# A minibinder against a Myxococcota aldo/keto reductase

A tyrosine at the start of a helix marks this site on an aldo/keto reductase from Myxococcota. Nearby lie a short strand, a glycine-rich loop and several arginines. Every structure and binding outcome described here was computed, not measured.

Target sequence: MRMRRLGPDGPTVSVVGLGGMLLSISGRPPVDQAVRVIQTALDNGVTLIDTADAYCLDESDFHHNERLIARTLIGRTEEVTVMTKVGCRRPGGAWTVDGDPKYLTQAVESSLRAFDKDCLEVVTLHSPDVRVPFEESVGALARLREQGKIRHVGLSNVSVEHIERARAVTPILCVQNRWNPLAREVEKNGVLEYCRKHELGFVAYAPFGGTLGAPTLTTLGKLGEQARRRRMSPYRLVLAWMLNKSPVSFVIPGARRPESVEDTAPAGAVELDADAVRAIENSLPTP

Starting binder: EEVVAFLVNISDLDDDELEKLKKELAKLARKETGIDSDDEDDFEAEIFHGPDDGEAFIFIILP

Computed backbone of the complex, before any changes:
């Protein structure tokens, strides 16, 4: 498992993390299996876990994933970095954004209680709320950081403009945006390069192209030839490609079963030179 | 040989429906590659189950 520093003054963590969402949304596994997924990730050298307060069925179930992770970690001695998120709500199971500073403050304080901690290592603003001036949402997290309730602030679902505006308010550790073979905007809109240039961590969410809900039929061109030549699953190949495309990238694949972690975690040890990265890119469908 | 990869959901498919899907994917793979074949069954398929239930990569292998 390769290790990288997660942003400026950040922890050194595994390049493959565990995305917690599938353990706590609709179709969640039994609790014993969810615990085994987390334990399998740690046993395979994962030291980064991504969660959110909104990883749950609905608002009656808020903090479900945070509590599951916190409980599972009680029996472990490894140093594990947990990233959580605030700024979403789950009314009736729907996904909504709430970037109000008072809400964000209350949400972080609720996450502190869910983890039974005085300080959260990384708190990410889950998404910009277009109804709230962006600097006010970031300002709420900045004040919590100054109070020692948050050690590091992250951003999610942001542009370069958002990142620049946020960095004028408080230090930003990392950016978490969608990146996969079917959603490559971060390679074109400047976000991935901005993170590389400024040494911000870049955390790829949804690395296999699935969306919340039912996945659709989609072609990935000749990606299968590259996977077969390298004797690895397409899942491991996709992760290895993203990890070798940038020196600041991290991936957080989800899992509902321990076997999925056993397939994806070894991507952190796969080295691809520039020619291999190009060969894999050239195997993808032309836009 | 040529290999075309697809990302699909197969959670509700029985064996007959899955075989029909593989044949449909083979037709799409022939269009993508330009390989003409009169034998609709002249292909192989490999299935890789994803981290989310029912999600799979299917490789269509054309000789």
């Amino acid at each position: 498992m390769r290790m990288r520093r997660l942003g400026p003054d950040g922890p050194t963590v595994s390049v493959v993390g565990l995305g917690g969402m599938l353990l706590s949304i609709s179709g969640r596994p039994p609790v014993d299996q969810a615990v085994r997924v987390i334990q399998t990730a740690l046993d395979n050298g994962v030291t980064l876990i991504d969660t959110a307060d909104a990883y749950c069925l609905d608002e009656s179930d808020f903090h479900h994933n945070e509590r599951l992770i916190a409980r599972t970690l009680i029996g472990r001695t490894e140093e594990v970095t947990v990233m959580t998120k605030v700024g979403c709500r789950r009314p009736g199971g729907a996904w909504t954004v709430d970037g109000d500073p008072k809400y964000l403050t209350q949400a972080v304080e609720s996450s502190l209680r869910a983890f039974d901690k005085d300080c959260l290592e990384v708190v990410t603003l889950h998404s910009p709320d277009v109804r709230v001036p962006f600097e006010e949402s970031v300002g709420a997290l900045a004040r919590l950081r100054e109070q020692g309730k948050i050690r590091h602030v992250g951003l999610s679902n942001v542009s370069v403009e958002h990142i620049e505006r946020a960095r004028a308010v408080t230090p930003i550790l990392c950016v978490q945006n969608r990146w996969n073979p079917l959603a490559r905007e971060v390679e074109k809109n400047g976000v991935l390069e901005y993170c590389r240039k400024h040494e911000l961590g870049f955390v790829a969410y949804a690395p296999f192209g699935g969306t919340l809900g039912a996945p659709t039929l989609t072609t990935l061109g000749k990606l299968g030839e590259q996977a077969r030549r390298r004797r690895m699953s397409p899942y491991r190949l996709v992760l290895a490609w993203m990890l070798n495309k940038s020196p600041v990238s991290f991936v957080i694949p989800g899992a509902r079963r321990p076997e999925s972690v056993e397939d994806t975690a070894p991507a952190g040890a796969v080295e691809l030179d520039a020619d291999a990265v190009r060969a894999i890119e050239n195997s993808l469908p032309t836009p | 040989e040529e290999v075309v990869a697809f990302l699909v959901n197969i959670s509700d498919l029985d064996d007959d429906e899955l075989e029909k899907l593989k044949k449909e994917l083979a037709k799409l793979a022939r269009k993508e590659t330009g390989i003409d074949s009169d034998d609709e069954d002249d292909f192989e398929a490999e299935i890789f189950h994803g981290p989310d239930d029912g999600e799979a990569f299917i490789f269509i292998i054309l000789p």

The binder's first strand paired with target Thr218 to Gly221, its other two strands covered Pro234 and Tyr235, and the loop joining those two reached Arg256. Below, Leu22 and all residues numbered above 63 belong to the target, and the rest to the binder. Each candidate was compared with the template, the best design up to that point.

## F48V/D52Y

Phe48 packed against Ser233, Pro234 and Tyr235, while Asp52 touched Leu22 and formed a salt bridge with Arg256. Substituting both was predicted to weaken binding, and no reliable placement emerged. Losing the ring, the charge or both may have been responsible.

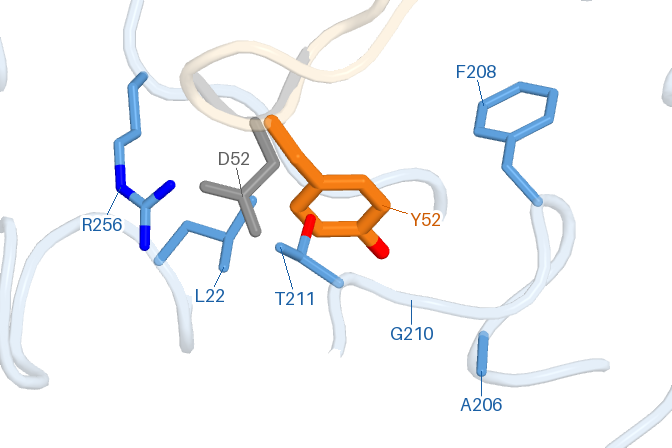
D52Y near target Leu22 and Arg256, with the old side chain gray, the new one orange and target residues blue. Throughout, dashed lines are the polar contacts of just the one model drawn; a bond that most other predictions lack is treated as absent in the text.

## E2V/E55Y

Glu2 lay near the like-charged Glu225, and Glu55 only grazed Phe208, Gly210 and Tyr235. This candidate was more likely to bind, by the model, and became the template. Tyr55 packed on Gly210 and hydrogen-bonded to the backbone of Ala214 and Pro215, while Asn9 gained backbone pairing with Thr216. Valine probably relieved charge repulsion, and tyrosine could reach exposed backbone, although neither was tested alone.

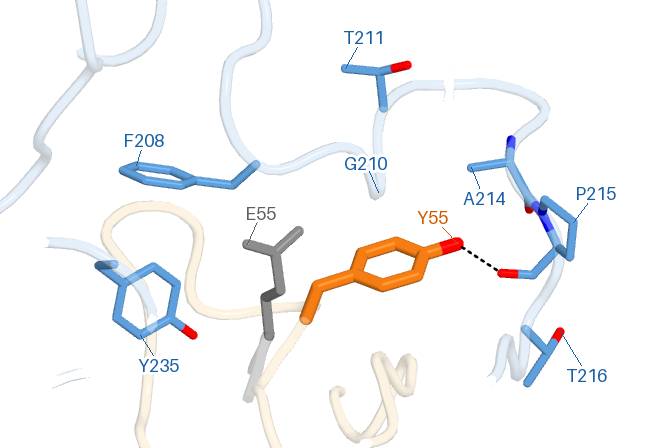
E55Y beside target Gly210, Ala214 and Pro215.

## F6R/G50M

Phe6 rested on Leu217 and Thr219, and the backbone of Gly50 hydrogen-bonded to Tyr235. The pair of substitutions was predicted to weaken binding greatly, leaving the complex uncertain. Arginine may have suited the leucine poorly, or methionine may have crowded the turn.

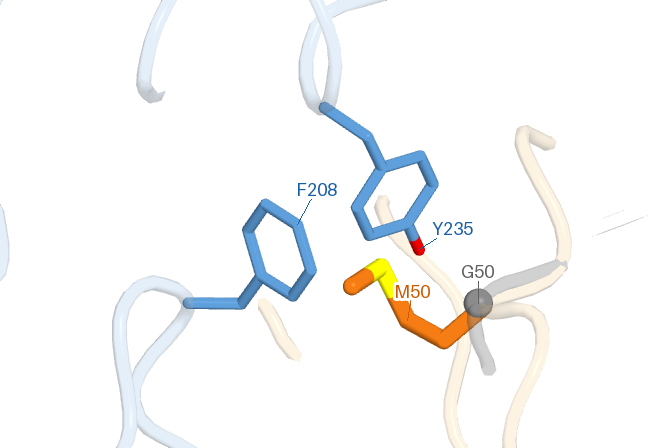
G50M near target Phe208 and Tyr235, with the variant superimposed on the template's pose.

## E24Y/F48E/G50D/F59I

Glu24 had no consistent target contact. Phe48 and Gly50 both met Tyr235, and Phe59 lay across Gly224, Ala227, Arg228 and Pro234. By the model, the candidate was far less likely to bind, and its position was unresolved. Exchanging two rings for smaller side chains, one charged, plausibly eroded the nonpolar contact around Pro234.

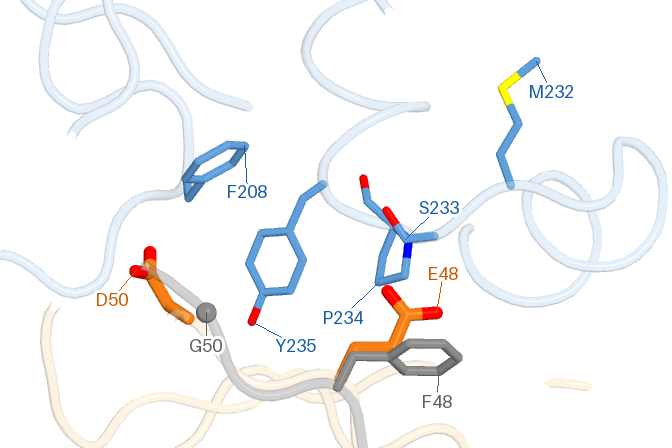
F48E/G50D near target Pro234 and Tyr235, with the variant superimposed on the template's pose.

## G50L/P51N

Next to Gly50 and its bond to Tyr235, Pro51 packed against Phe208, Tyr235 and Gly254. Predicted binding weakened sharply, with no dependable binding mode. Glycine permits backbone angles that leucine disfavors, so the turn may have been strained.

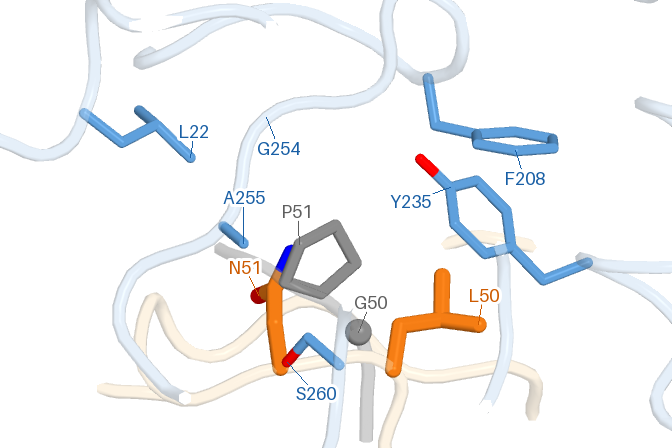
G50L/P51N near target Phe208, Tyr235 and Gly254.

## F6A/L7Q/Y55E/I61V

Phe6 covered Leu217 and Thr219, Leu7 touched Gly209 and paired with Thr218, Tyr55 bonded to Ala214 and Pro215, and Ile61 met Arg228. The model rated this candidate much less likely to bind and could not place it confidently. Every substitution removed nonpolar surface, so the damage may have been cumulative.

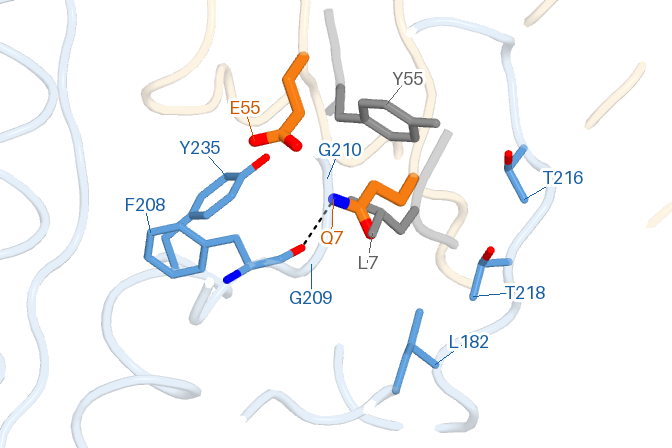
L7Q/Y55E near target Gly209, Gly210 and Thr218.

## A5V/P51D

Ala5 paired through its backbone with Leu220 and Gly221 and packed against Leu220 and Leu223, while Pro51 sat against Phe208, Tyr235 and Gly254. These substitutions were predicted to weaken binding severely, and no trustworthy complex formed. Branched valine may have pushed the strands apart, or aspartate may have buried a charge.

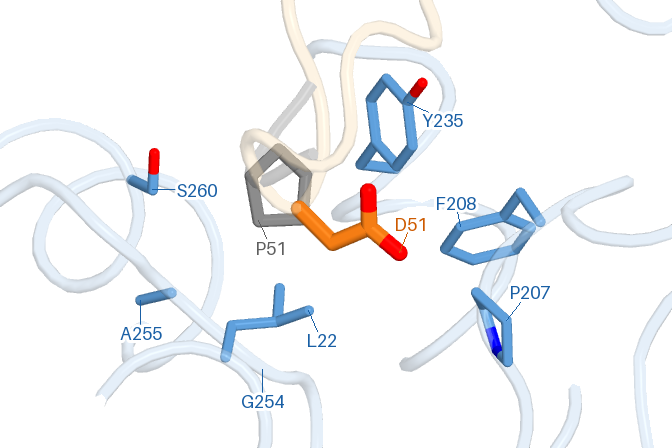
P51D near target Phe208, Tyr235 and Gly254.

## N9H/F57I

Asn9 paired with and touched Thr216. Phe57 packed on Leu220, Pro234 and Tyr235, with a backbone bond to the last. Together the substitutions were predicted to strengthen binding, and both were carried forward. His9 and Ile57 kept their predecessors' partners, so their own contacts did not explain the gain. Leu7 now reached Leu220 and Leu28 reached Leu217, which Phe6 had left, suggesting modest repacking.

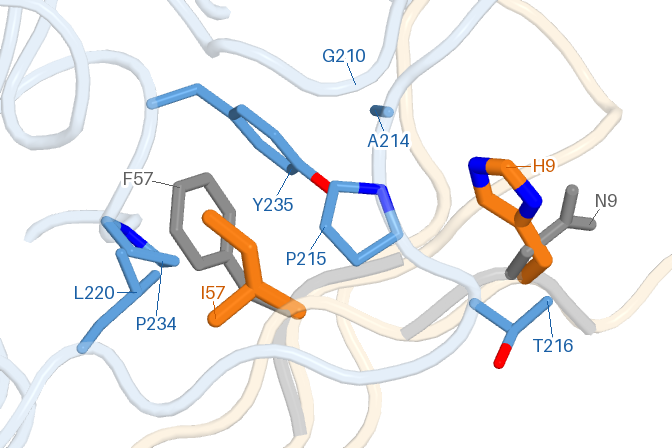
N9H/F57I near target Thr216, Leu220, Pro234 and Tyr235.

## F48W/P51N/D53N/F59L

Phe48 covered Ser233 to Tyr235, and Pro51 touched Phe208 and Tyr235 and bonded to Arg256. Asp53 formed a salt bridge with Arg257, and Phe59 spanned Gly224, Ala227, Arg228 and Pro234. The candidate was more likely to bind, by the model, and replaced the template.

Trp48 retained the old contacts, whereas Leu59 kept only Gly224 and Arg228. Asn51 packed on Leu22, Phe208 and Gly254. Asn53 touched Leu22 and hydrogen-bonded to the backbone of Gly209 and Gly210, as a neutral amide readily can, and Asp52 took over the bridge to Arg257. The rearranged loop may have fitted better, though no substitution was isolated. Since Asn51 was tolerated here, Leu50 became the likelier culprit in G50L/P51N.

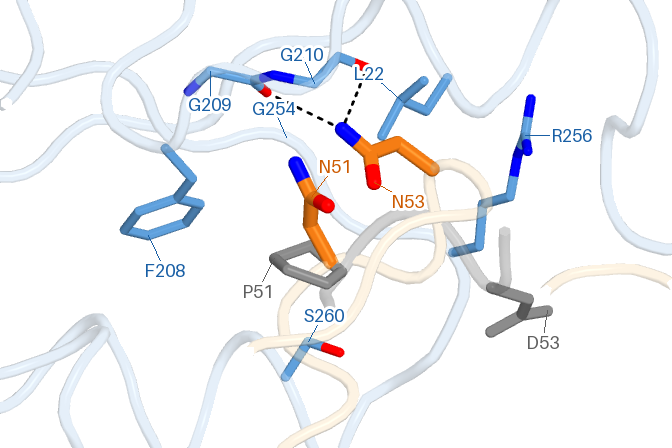
P51N/D53N among target Leu22, Phe208, Gly209 and Gly210.

## D52E/A56G

Asp52 packed against Arg256 and Arg257, bonding to the first through its backbone and to the second by charge. Ala56 scarcely reached Tyr235. A large weakening of binding was predicted. Glu52 left both arginines for Ala206, Phe208 and the backbone of Gly209 and Gly210, and Asn53 lost Leu22. Keeping the charge thus did not preserve the salt bridge. Gly56 still only brushed Tyr235 but may have loosened its own strand.

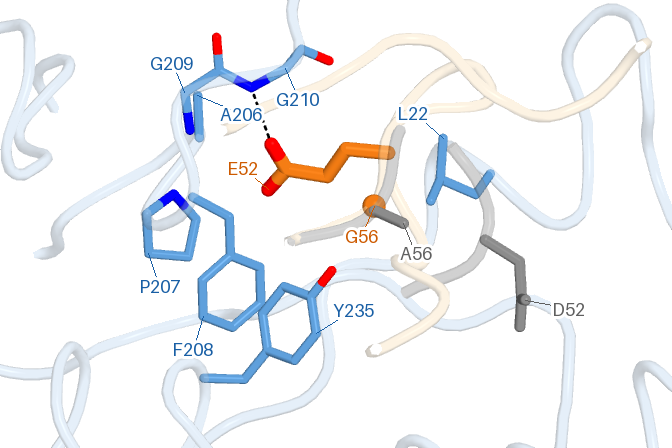
D52E/A56G near target Phe208, Gly210 and Tyr235, with the old binder superimposed on the new pose.

## W48Y/N51P/N53D/Y55E

Trp48 lay on Ser233 to Tyr235, both asparagines touched Leu22, and Asn53 and Tyr55 bonded to target backbone. In the model, this candidate was far less likely to bind. Tyr48 kept the packing but lost the backbone bond to Tyr235, Pro51 returned to Phe208, Tyr235 and Arg256, and Asp53 touched only Arg256. Glu55 made little contact. The vanished bonds to Gly209, Gly210, Ala214 and Pro215 offered a likely explanation.

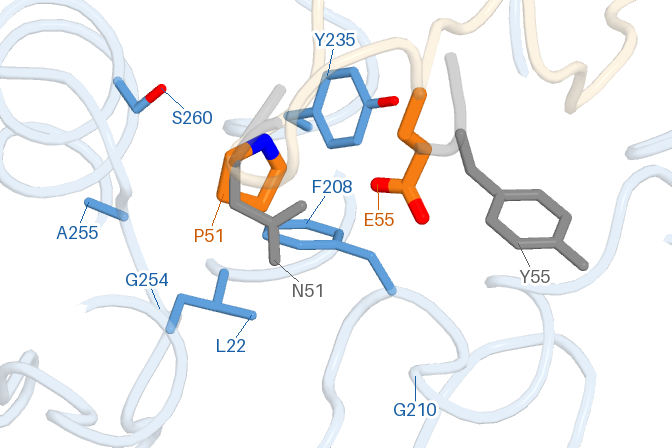
N51P/Y55E near target Phe208, Gly210 and Tyr235.

## A5V/G50L/I57F/L59I

Ala5 paired with Leu220 and Gly221, and Gly50 now bonded to Ser260. Ile57 covered Leu220, Pro234 and Tyr235, and Leu59 met Gly224 and Arg228. Binding was predicted to weaken greatly, and the placement was again unreliable. Phe57 had fitted earlier templates, whereas Val5 and Leu50 had each accompanied a lost pose, pointing to crowding at those small residues.

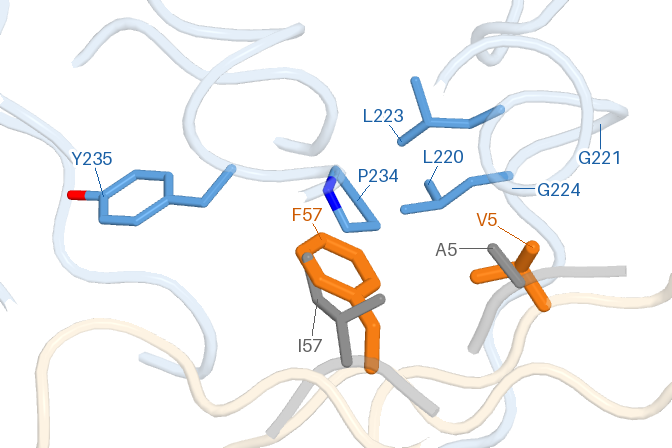
A5V/I57F near target Leu220, Gly221, Pro234 and Tyr235.

## H9D/W48F/N53D/Y55E

His9 paired with Thr216, Trp48 covered Ser233 to Tyr235, and Asn53 and Tyr55 held the target loop from Gly209 to Pro215. The model made this candidate much less likely to bind. Asp9 and Phe48 preserved their packing, though the backbone bond from position 48 disappeared. Asp53 merely grazed Arg256, and Glu55 bonded to Tyr235 instead. Carboxylates cannot donate hydrogen bonds to backbone carbonyls, which may explain why the loop contacts were lost.

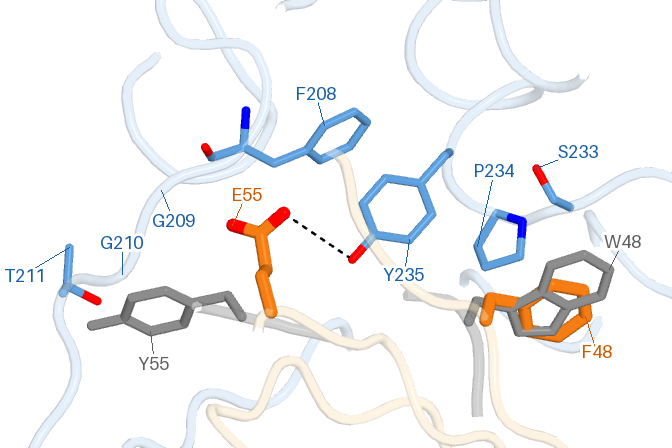
W48F/Y55E near target Gly210, Pro234 and Tyr235.

## A56L/L59Y

Ala56 hardly touched Tyr235, while Leu59 packed on Gly224 and Arg228. This pair was predicted to weaken binding substantially and gave no credible pose. Phenylalanine had fitted at 59, so a ring alone was an unlikely cause. The added hydroxyl or the bulkier Leu56 may have been at fault.

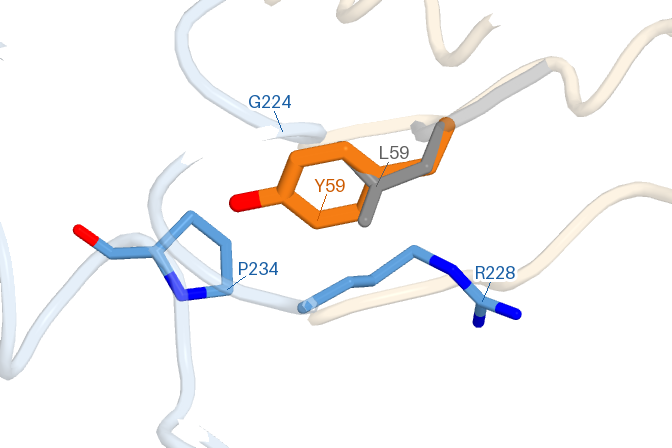
L59Y near target Gly224, Arg228 and Pro234, with the variant superimposed on the template's pose.

## L7F/W48Y/N51P/L59I

Leu7 touched Gly209 and Leu220, and Trp48 covered Ser233 to Tyr235. Asn51 met Leu22, Phe208 and Gly254, and Leu59 met Gly224 and Arg228. By the model, binding became far less likely. Phe7 added Leu182 and Gly210, Tyr48 kept its partners, and Pro51 traded Leu22 for Tyr235 and Arg256. However, Ile59 lost Arg228, Ala5 stopped packing on Leu220, and Val3 lost its bond to Glu225. The larger Phe7 may have displaced the first strand.

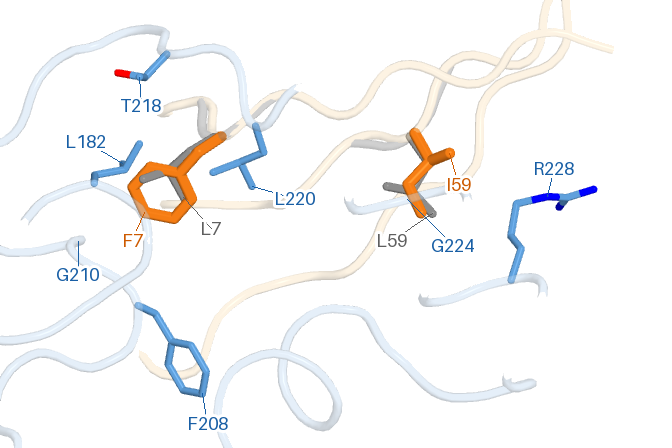
L7F/L59I near target Leu182, Leu220, Gly224 and Arg228.

## What this target wants from a binder

The best design was the F48W/P51N/D53N/F59L candidate, which also carried E2V/E55Y and N9H/F57I. Its modelled interface was confident, and it was predicted to bind far more strongly than the start.

Final binder: EVVVAFLVHISDLDDDELEKLKKELAKLARKETGIDSDDEDDFEAEIWHGNDNGYAIILIILP

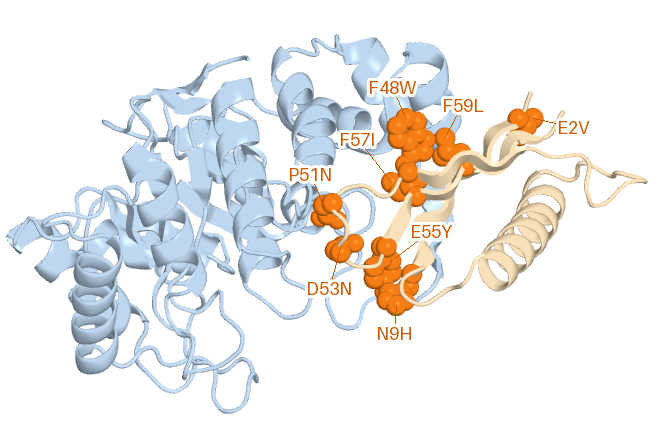
The final complex, with the target pale blue, the binder pale orange and side chains that differ from the start as orange spheres.

The predictions favored a first strand that paired with target Thr216 to Gly221 through positions 5, 7 and 9, with a small Ala5 and an aliphatic Leu7. Pro234 and Tyr235 were best covered by an aromatic residue at 48 and a hydrophobic one at 57. Around Arg228, the favored arrangement combined nonpolar Val3, Leu59 and Ile61 with salt bridges from Glu1 and Glu46. In and beside the binder's loop, the model preferred Gly50, neutral amides at 51 and 53, a short Asp52 facing Arg257, and Tyr55 reaching target backbone.

The predictions argued against larger residues at 5 and 50, acids at 2, 53 and 55, and replacing Ala56. Because substitutions always came in groups, each of these preferences remained an inference.